# Substitutions in a minibinder against an Hpt domain protein

The target was an Hpt domain protein from Anaerotruncus colihominis.

Target sequence: MEFGQLLRDIGVDEKATLERFGGMSELLKKFILKFPEDPTYGRLVNVIENGVLEDVEREVHTLKGLTANLGISGLNQICSECLDYLRQRKTTLLPELYLRIQEEYDRVVELISEYHS

Starting binder sequence: GLTPKQRAAARADALNGRLLLRVDRYLRKIREASGGDPEAEEAYRRAKRRLDRLLEKLARRVLRRAQ

In silico complex, binder last:
Amino acid sequence: MEFGQLLRDIGVDEKATLERFGGMSELLKKFILKFPEDPTYGRLVNVIENGVLEDVEREVHTLKGLTANLGISGLNQICSECLDYLRQRKTTLLPELYLRIQEEYDRVVELISEYHS
Amino acid sequence: GLTPKQRAAARADALNGRLLLRVDRYLRKIREASGGDPEAEEAYRRAKRRLDRLLEKLARRVLRRAQ
């Protein structure tokens, strides 16, 4: 699988993202491939178990920012929806939102894993 | 030892599994607290269906890798 195909499969907005990286395609590649190593998702998982909603909000906000910078638009959108919901202090839909985050994160990480192999 | 790629995949599987199990517990708590509210019951059923599908998907992947 070539890198351009990986970006299309993930759903990265390639033009806008490359512009944010100053046209430096190798730098963009480095950060996309390192995305699974970023600790934010793990911290989110831990605070779901042990934290309060403010801690969840902080990690979701961080994940939203990271995915925005990398152009990982599907996950960024779900994080935005989750963050908006968390700010309303409602809980009924949180499980569904967490599952949507998990599903999209897993899809992206699995694609990156397949590119490495 | 595991390569960096293999470690990343194992970490992701473990984190995803933990998330799914924690959400399962959270769903049961929310349902029990809702007192039969129809909106909460519908949200529970939708989330539970997605959760079960995601658990099955993860289990199949783990079993394939264990061959």

All structures and binding effects described here were predicted by computation, and none was measured in a laboratory.

1. The first variant changed A to E at position 43, in the binder's second helix, and ranked lower than the starting design. Alanine had grazed the target's T92 and L93, while glutamate grazed only T92. Farther away, the binder's L19 lost its packing against target Y41 and I48, and its L20 came away from target Q102. Those indirect losses may explain the decline, and alanine stayed.

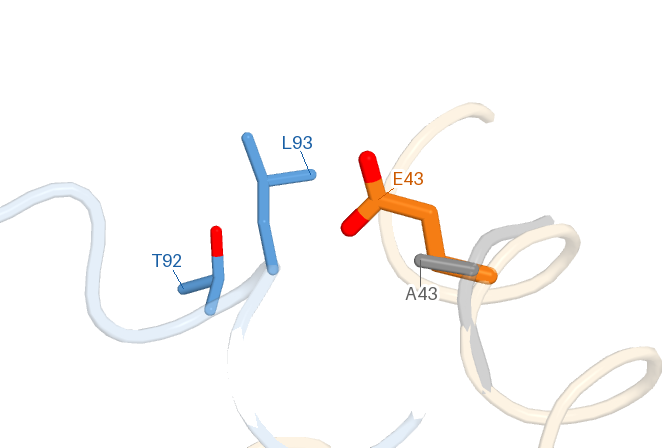
A to E at binder position 43, with the old side chain in gray, the new one in orange and target residues T92 and L93 in blue. Throughout, dashed lines are the polar contacts of just the one model drawn; the text counts only contacts that most of the models share.

2. Changing A to R at position 12, in the first helix, improved predicted binding. Alanine had scarcely reached the target's V109, whereas the long arginine side chain lay against it. The binder also gained packing from L15 to target V45, a salt bridge from R18 to target E49, and a hydrogen bond from R22 to the backbone of target I48. The extra reach may have helped seat the whole helix. This variant became the working design.

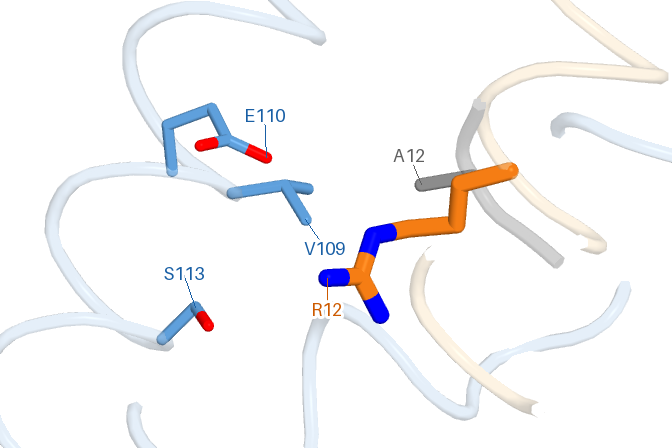
A to R at binder position 12, shown with target V109, E110 and S113.

3. With K to A at position 5, early in the first helix, predicted binding was essentially unchanged. Lysine had formed a hydrogen bond with the target's S117, and alanine made no lasting contact. That bond to the very end of the target chain apparently contributed little. The working design kept lysine.

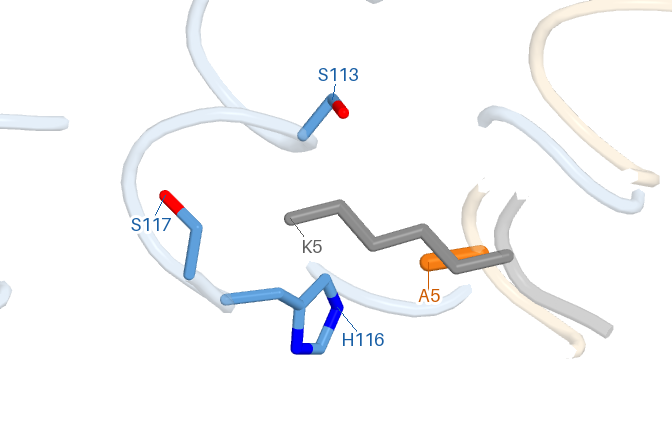
K to A at binder position 5, shown with target S113, H116 and S117.

4. The substitution of L to F at position 15, in the first helix, ranked far lower. Leucine had nestled against the target's Y41, G42 and V45, but phenylalanine lost Y41. The binder's R18 gave up its contacts with target V45 and E49, while its R22 shifted from the backbone of target I48 to those two residues. The rigid ring probably fitted poorly where the smaller, branched leucine had sat, and it was not kept.

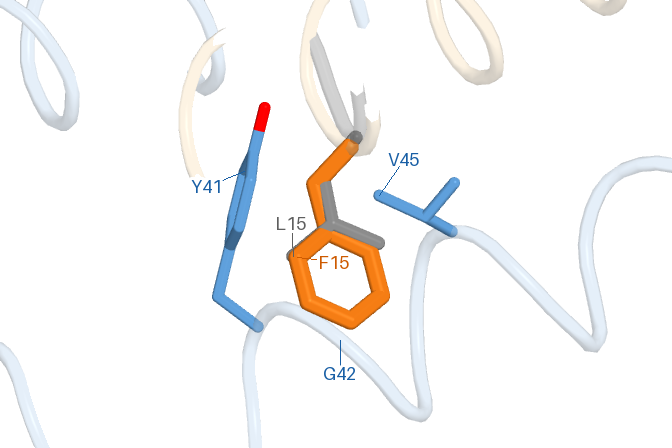
L to F at binder position 15, beside target Y41, G42 and V45.

5. A variant with R to H at position 46, in the second helix, ranked about level with the working design. Arginine had rested against the target's E96, which the shorter histidine only brushed. This contact seemed to carry little weight, and arginine remained.

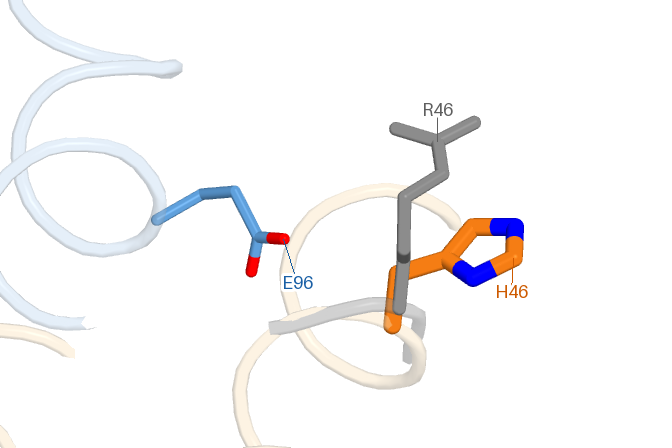
R to H at binder position 46, shown with target E96.

6. After a change of L to R at position 54, in the second helix, the modelled interface deteriorated. Leucine had packed against the target's L99 and E103. Arginine kept E103 and added a hydrogen bond to target Q102 and a salt bridge to target D106, but it lost L99. The binder's A47 and R50 also lost contacts with target E96. The new polar bonds apparently could not repay these losses, so leucine stayed.

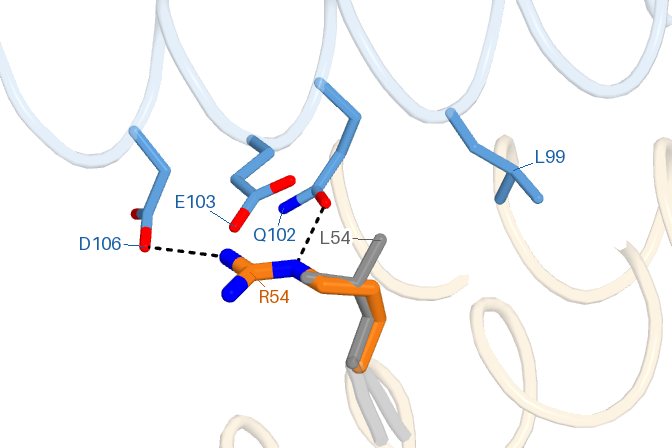
L to R at binder position 54, with target L99, Q102, E103 and D106.

7. Changing K to R at position 57, in the second helix, made no appreciable difference to predicted binding. Lysine's salt bridge with target D106 gave way to one between arginine and target E103, and the binder's L20 lost its packing on target Q102. Trading one acidic partner for another looked like an even exchange, and lysine was retained.

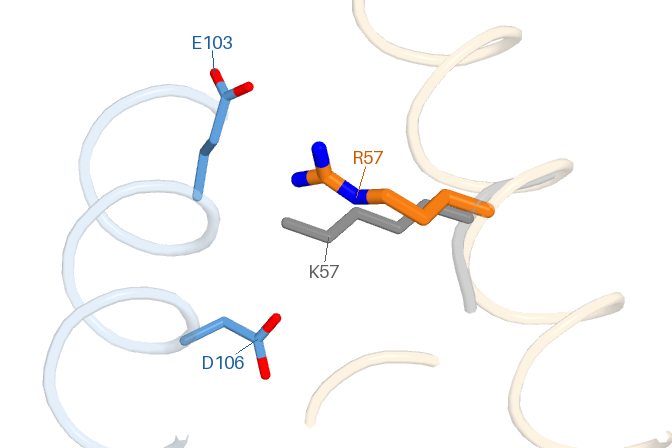
K to R at binder position 57, shown with target E103 and D106.

8. The substitution of R to N at position 50, in the second helix, was neither superior nor inferior by the score. Arginine had lain across the target's E96, L99 and R100 and formed salt bridges with E96 and E103. Asparagine offered only a hydrogen bond to E96, and the binder's R22 and Y26 lost contacts with target I48 and P95, respectively. Relief of the repulsion between arginine and target R100 may have offset the losses. The working design kept arginine.

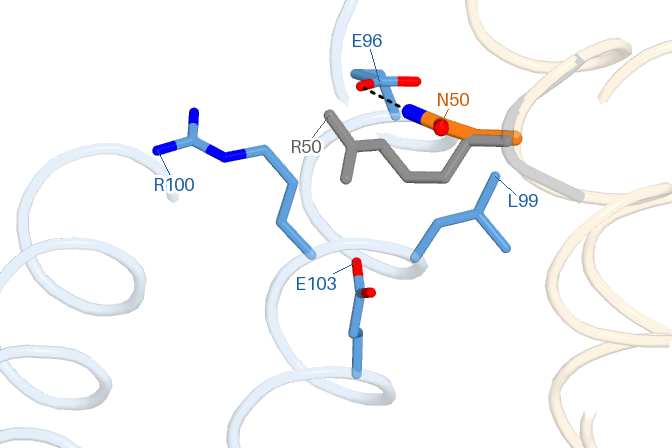
R to N at binder position 50, with target E96, L99, R100 and E103.

9. Changing L to Y at position 15 was predicted to diminish binding. Of leucine's target partners, Y41, G42 and V45, tyrosine kept only G42. Packing was also lost between binder L19 and target Y41, binder Y26 and target P95, and binder R61 and target E110. The penalty was smaller than with phenylalanine, but both rings lost Y41, suggesting that this spot suited the shape of leucine, which stayed.

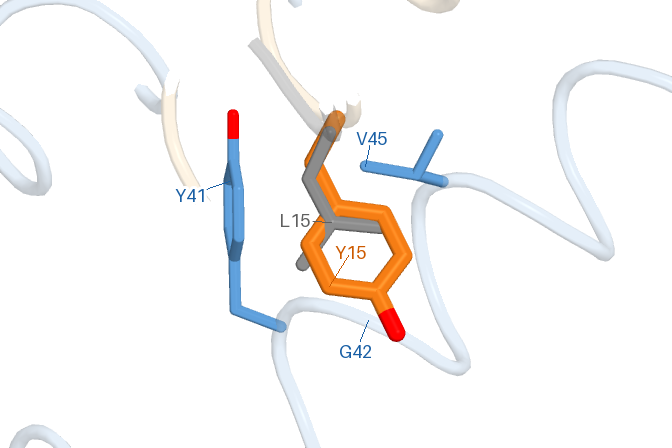
L to Y at binder position 15, beside target Y41, G42 and V45.

10. With R to P at position 18, in the middle of the first helix, predicted binding was sharply reduced. Arginine had packed against the target's V45 and E49, with a hydrogen bond to N46 and a salt bridge to E49. Proline held no stable contact, and the binder's L15, L20 and R22 also lost interactions. New salt bridges from binder R22 and R25 to target E49 did not compensate. Proline lacks the backbone hydrogen needed for helical bonding, so it may also have distorted the helix. It was not kept.

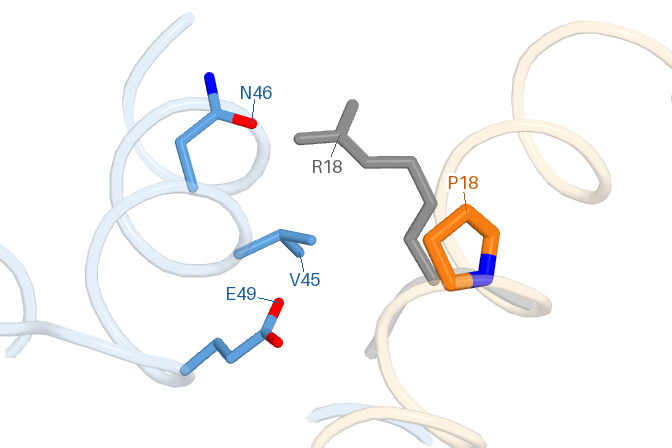
R to P at binder position 18, shown with target V45, N46 and E49.

11. The variant with L to A at position 63, late in the second helix, ranked higher. Neither residue made a persistent contact with the target, so the contacts did not explain the gain. The substitution joined R12 in the working design.

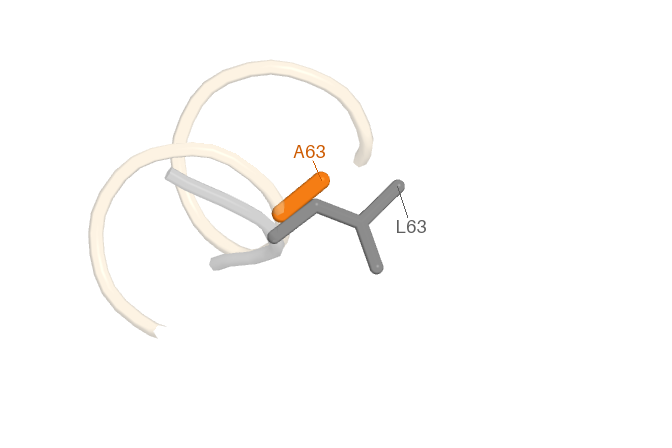
L to A at binder position 63, with no target residue near enough to be drawn.

12. Changing L to A at position 27, in the first helix, was predicted to boost binding. Both side chains packed against the target's P95. Along the helix, the binder's R22 gained hydrogen bonds to the backbone of target V45 and N46 and packed against N46, while binder R18 lost its hydrogen bond to N46. A smaller side chain may have let the helix settle more comfortably. A27 was carried forward.

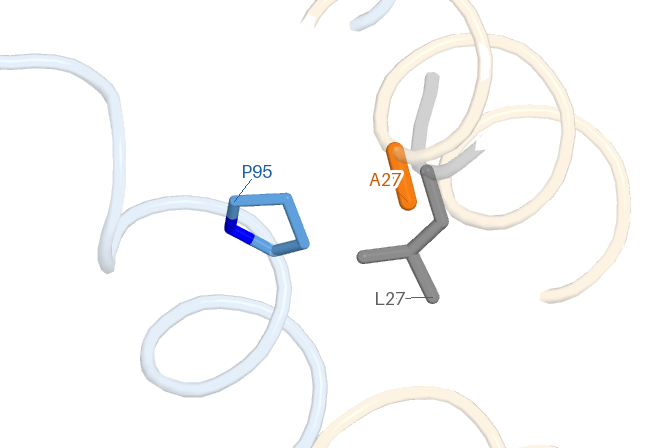
L to A at binder position 27, beside target P95.

13. The substitution of A to H at position 43 left predicted binding about the same. Where alanine had skimmed the target's T92 and L93, histidine packed against both and hydrogen-bonded to T92. The binder's R18, I30 and A47 also gained contacts with target N46, T92 and P95, respectively. These additions brought no net benefit, and alanine stayed. Since histidine was tolerated, glutamate's earlier penalty may have owed more to charge than to size.

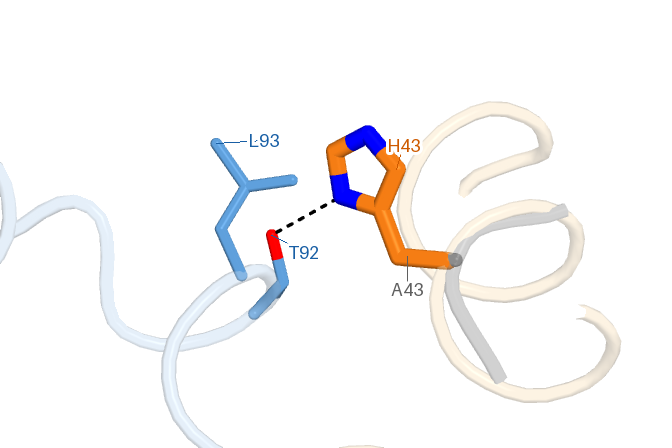
A to H at binder position 43, shown with target T92 and L93.

14. A change of K to M at position 57 did not noticeably move the ranking. In this working design, lysine made only glancing contact with target D106, and the uncharged methionine had no regular partner. Together with the arginine variant, this suggested that a positive charge was optional here. Lysine remained.

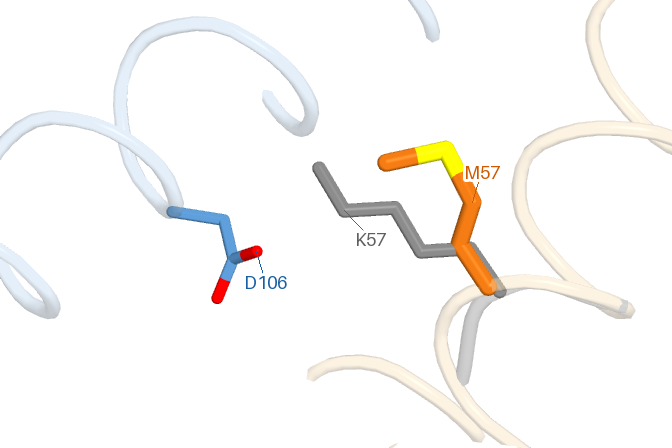
K to M at binder position 57, shown with target D106.

15. With R to K at position 53, in the second helix, predicted binding held steady. Arginine's salt bridge to target E103 disappeared, and the shorter lysine found no replacement, although binder R22 gained packing on target V45. The bridge may have been dispensable because the binder's R50 also paired with E103. The substitution was not adopted.

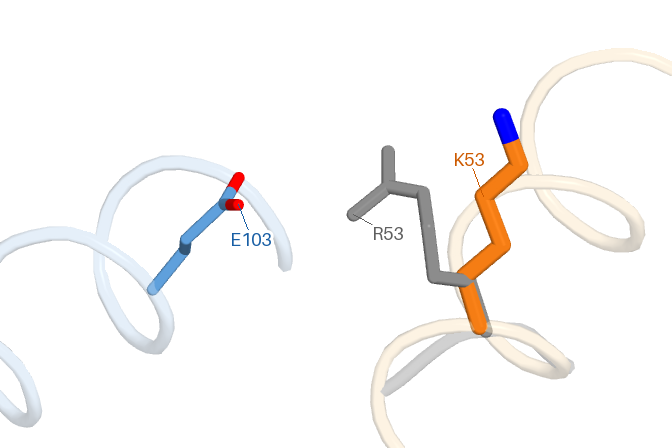
R to K at binder position 53, shown with target E103.

16. The variant with L to D at position 51, in the second helix, was far inferior by the score. Leucine had made a hydrophobic contact with the target's L99. With aspartate, the binder could not be placed reliably on the target, so its new contacts were unknown. A plausible cause was the cost of putting a short, charged side chain in a greasy environment, perhaps also unsettling the binder's own fold. Leucine was retained.

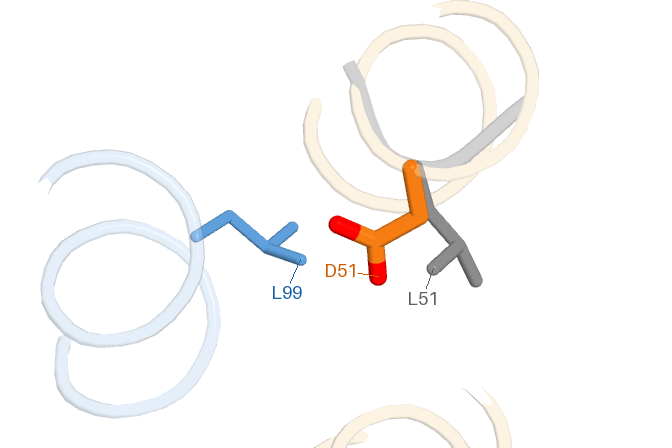
L to D at binder position 51, overlaid on the working design's pose beside target L99.

17. Changing R to Y at position 22, in the first helix, produced a comparable ranking. Arginine had hydrogen-bonded to the backbone of target V45 and N46 and leaned on N46 and E49. Tyrosine instead bonded to the backbone of target I48 and packed against I48 and E49. Elsewhere in the binder, R12 and L15 lost contacts, N16 gained a bond and R18 switched partners. The two arrangements appeared roughly equivalent, and arginine stayed.

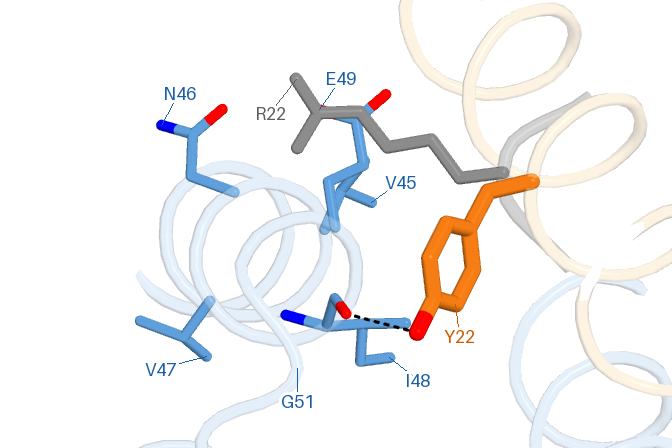
R to Y at binder position 22, with target residues including V45, N46, I48 and E49.

18. After a substitution of L to M at position 19, in the first helix, the modelled interface was about as good as before. Methionine preserved leucine's packing against target Y41, V45, I48 and Q102 and also reached Y98. The binder's N16 lost its hydrogen bond to target Y41, and both it and binder R22 shifted their packing. Either hydrophobic side chain seemed able to fill this site, and the working design kept leucine.

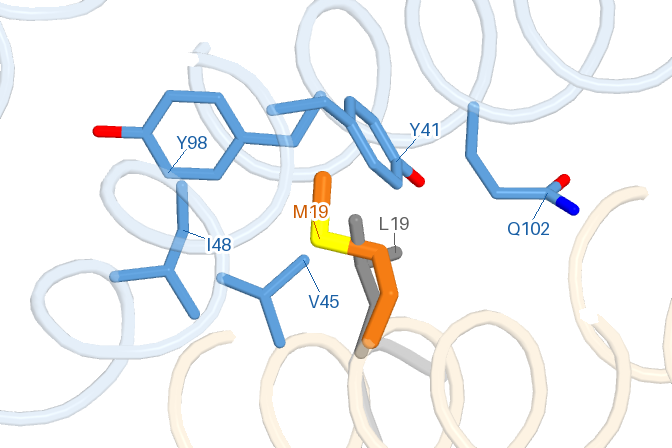
L to M at binder position 19, among target Y41, V45, I48, Y98 and Q102.

19. Changing I to Y at position 30, in the first helix, greatly reduced predicted binding. Isoleucine had sat against the target's T91 and P95. Tyrosine kept T91 and gained packing and a hydrogen bond with target T92, but left P95, while binder R22 lost its packing on target N46. The compact hydrophobic contact with the proline ring was probably worth more than the added contacts with the loop. Isoleucine stayed.

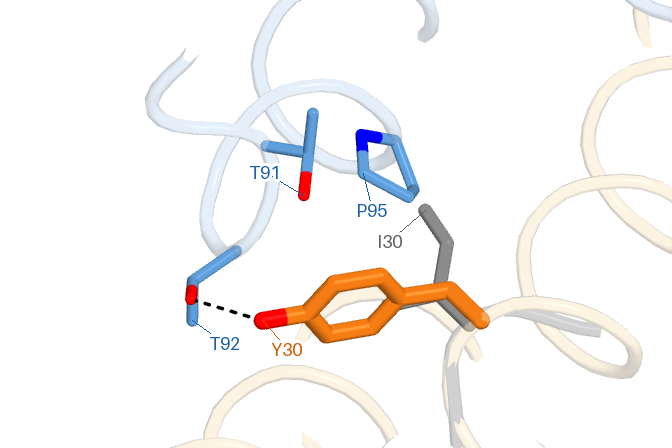
I to Y at binder position 30, shown with target T91, T92 and P95.

The best design overall was variant 12, which combined A to R at position 12, L to A at position 27 and L to A at position 63. It ranked far higher than the start, and its interface was predicted with confidence.

Final binder sequence: GLTPKQRAAARRDALNGRLLLRVDRYARKIREASGGDPEAEEAYRRAKRRLDRLLEKLARRVARRAQ

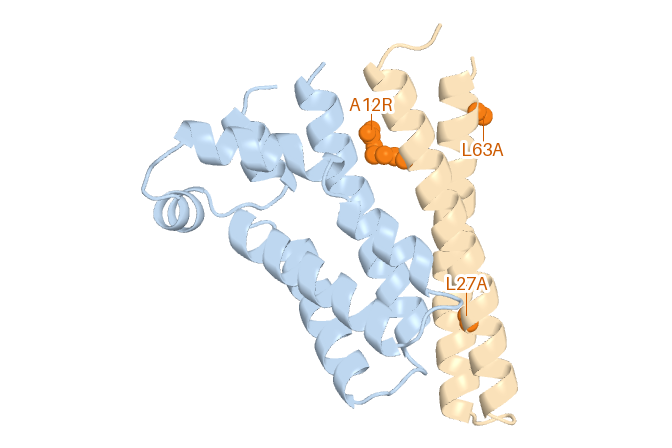
The whole final complex, with the target in pale blue, the binder in pale orange and the side chains that differ from the start as orange spheres.

Against this target, the predictions favored a binder with aliphatic side chains at the heart of the interface. Binder L15 and L19 covered the target patch formed by Y41, G42, V45 and I48, with methionine an acceptable alternative at 19. Binder A27 and I30 met target P95, where alanine was preferred to leucine at 27, and binder L51 and L54 covered target L99. The binder's V23 and Y26 added packing around target Y98, and its N16 hydrogen-bonded to target Y41, Q102 and D106, though these positions were never varied.

Around that core, the predictions favored arginine at binder position 12, which in the final model reached target V109 and E110, and alanine at position 63, away from the interface. Binder R18 was worth keeping, although a comparison with proline alone could not separate its contacts from its support of the helix. Binder positions 5, 22, 46, 50, 53 and 57 each tolerated the replacements tried. The things to avoid in the binder were aromatic rings at 15, tyrosine at 30, proline at 18, glutamate at 43, and charged residues in place of the leucines at 51 and 54. In these models, new polar bonds did not make up for lost hydrophobic packing against target P95 or L99.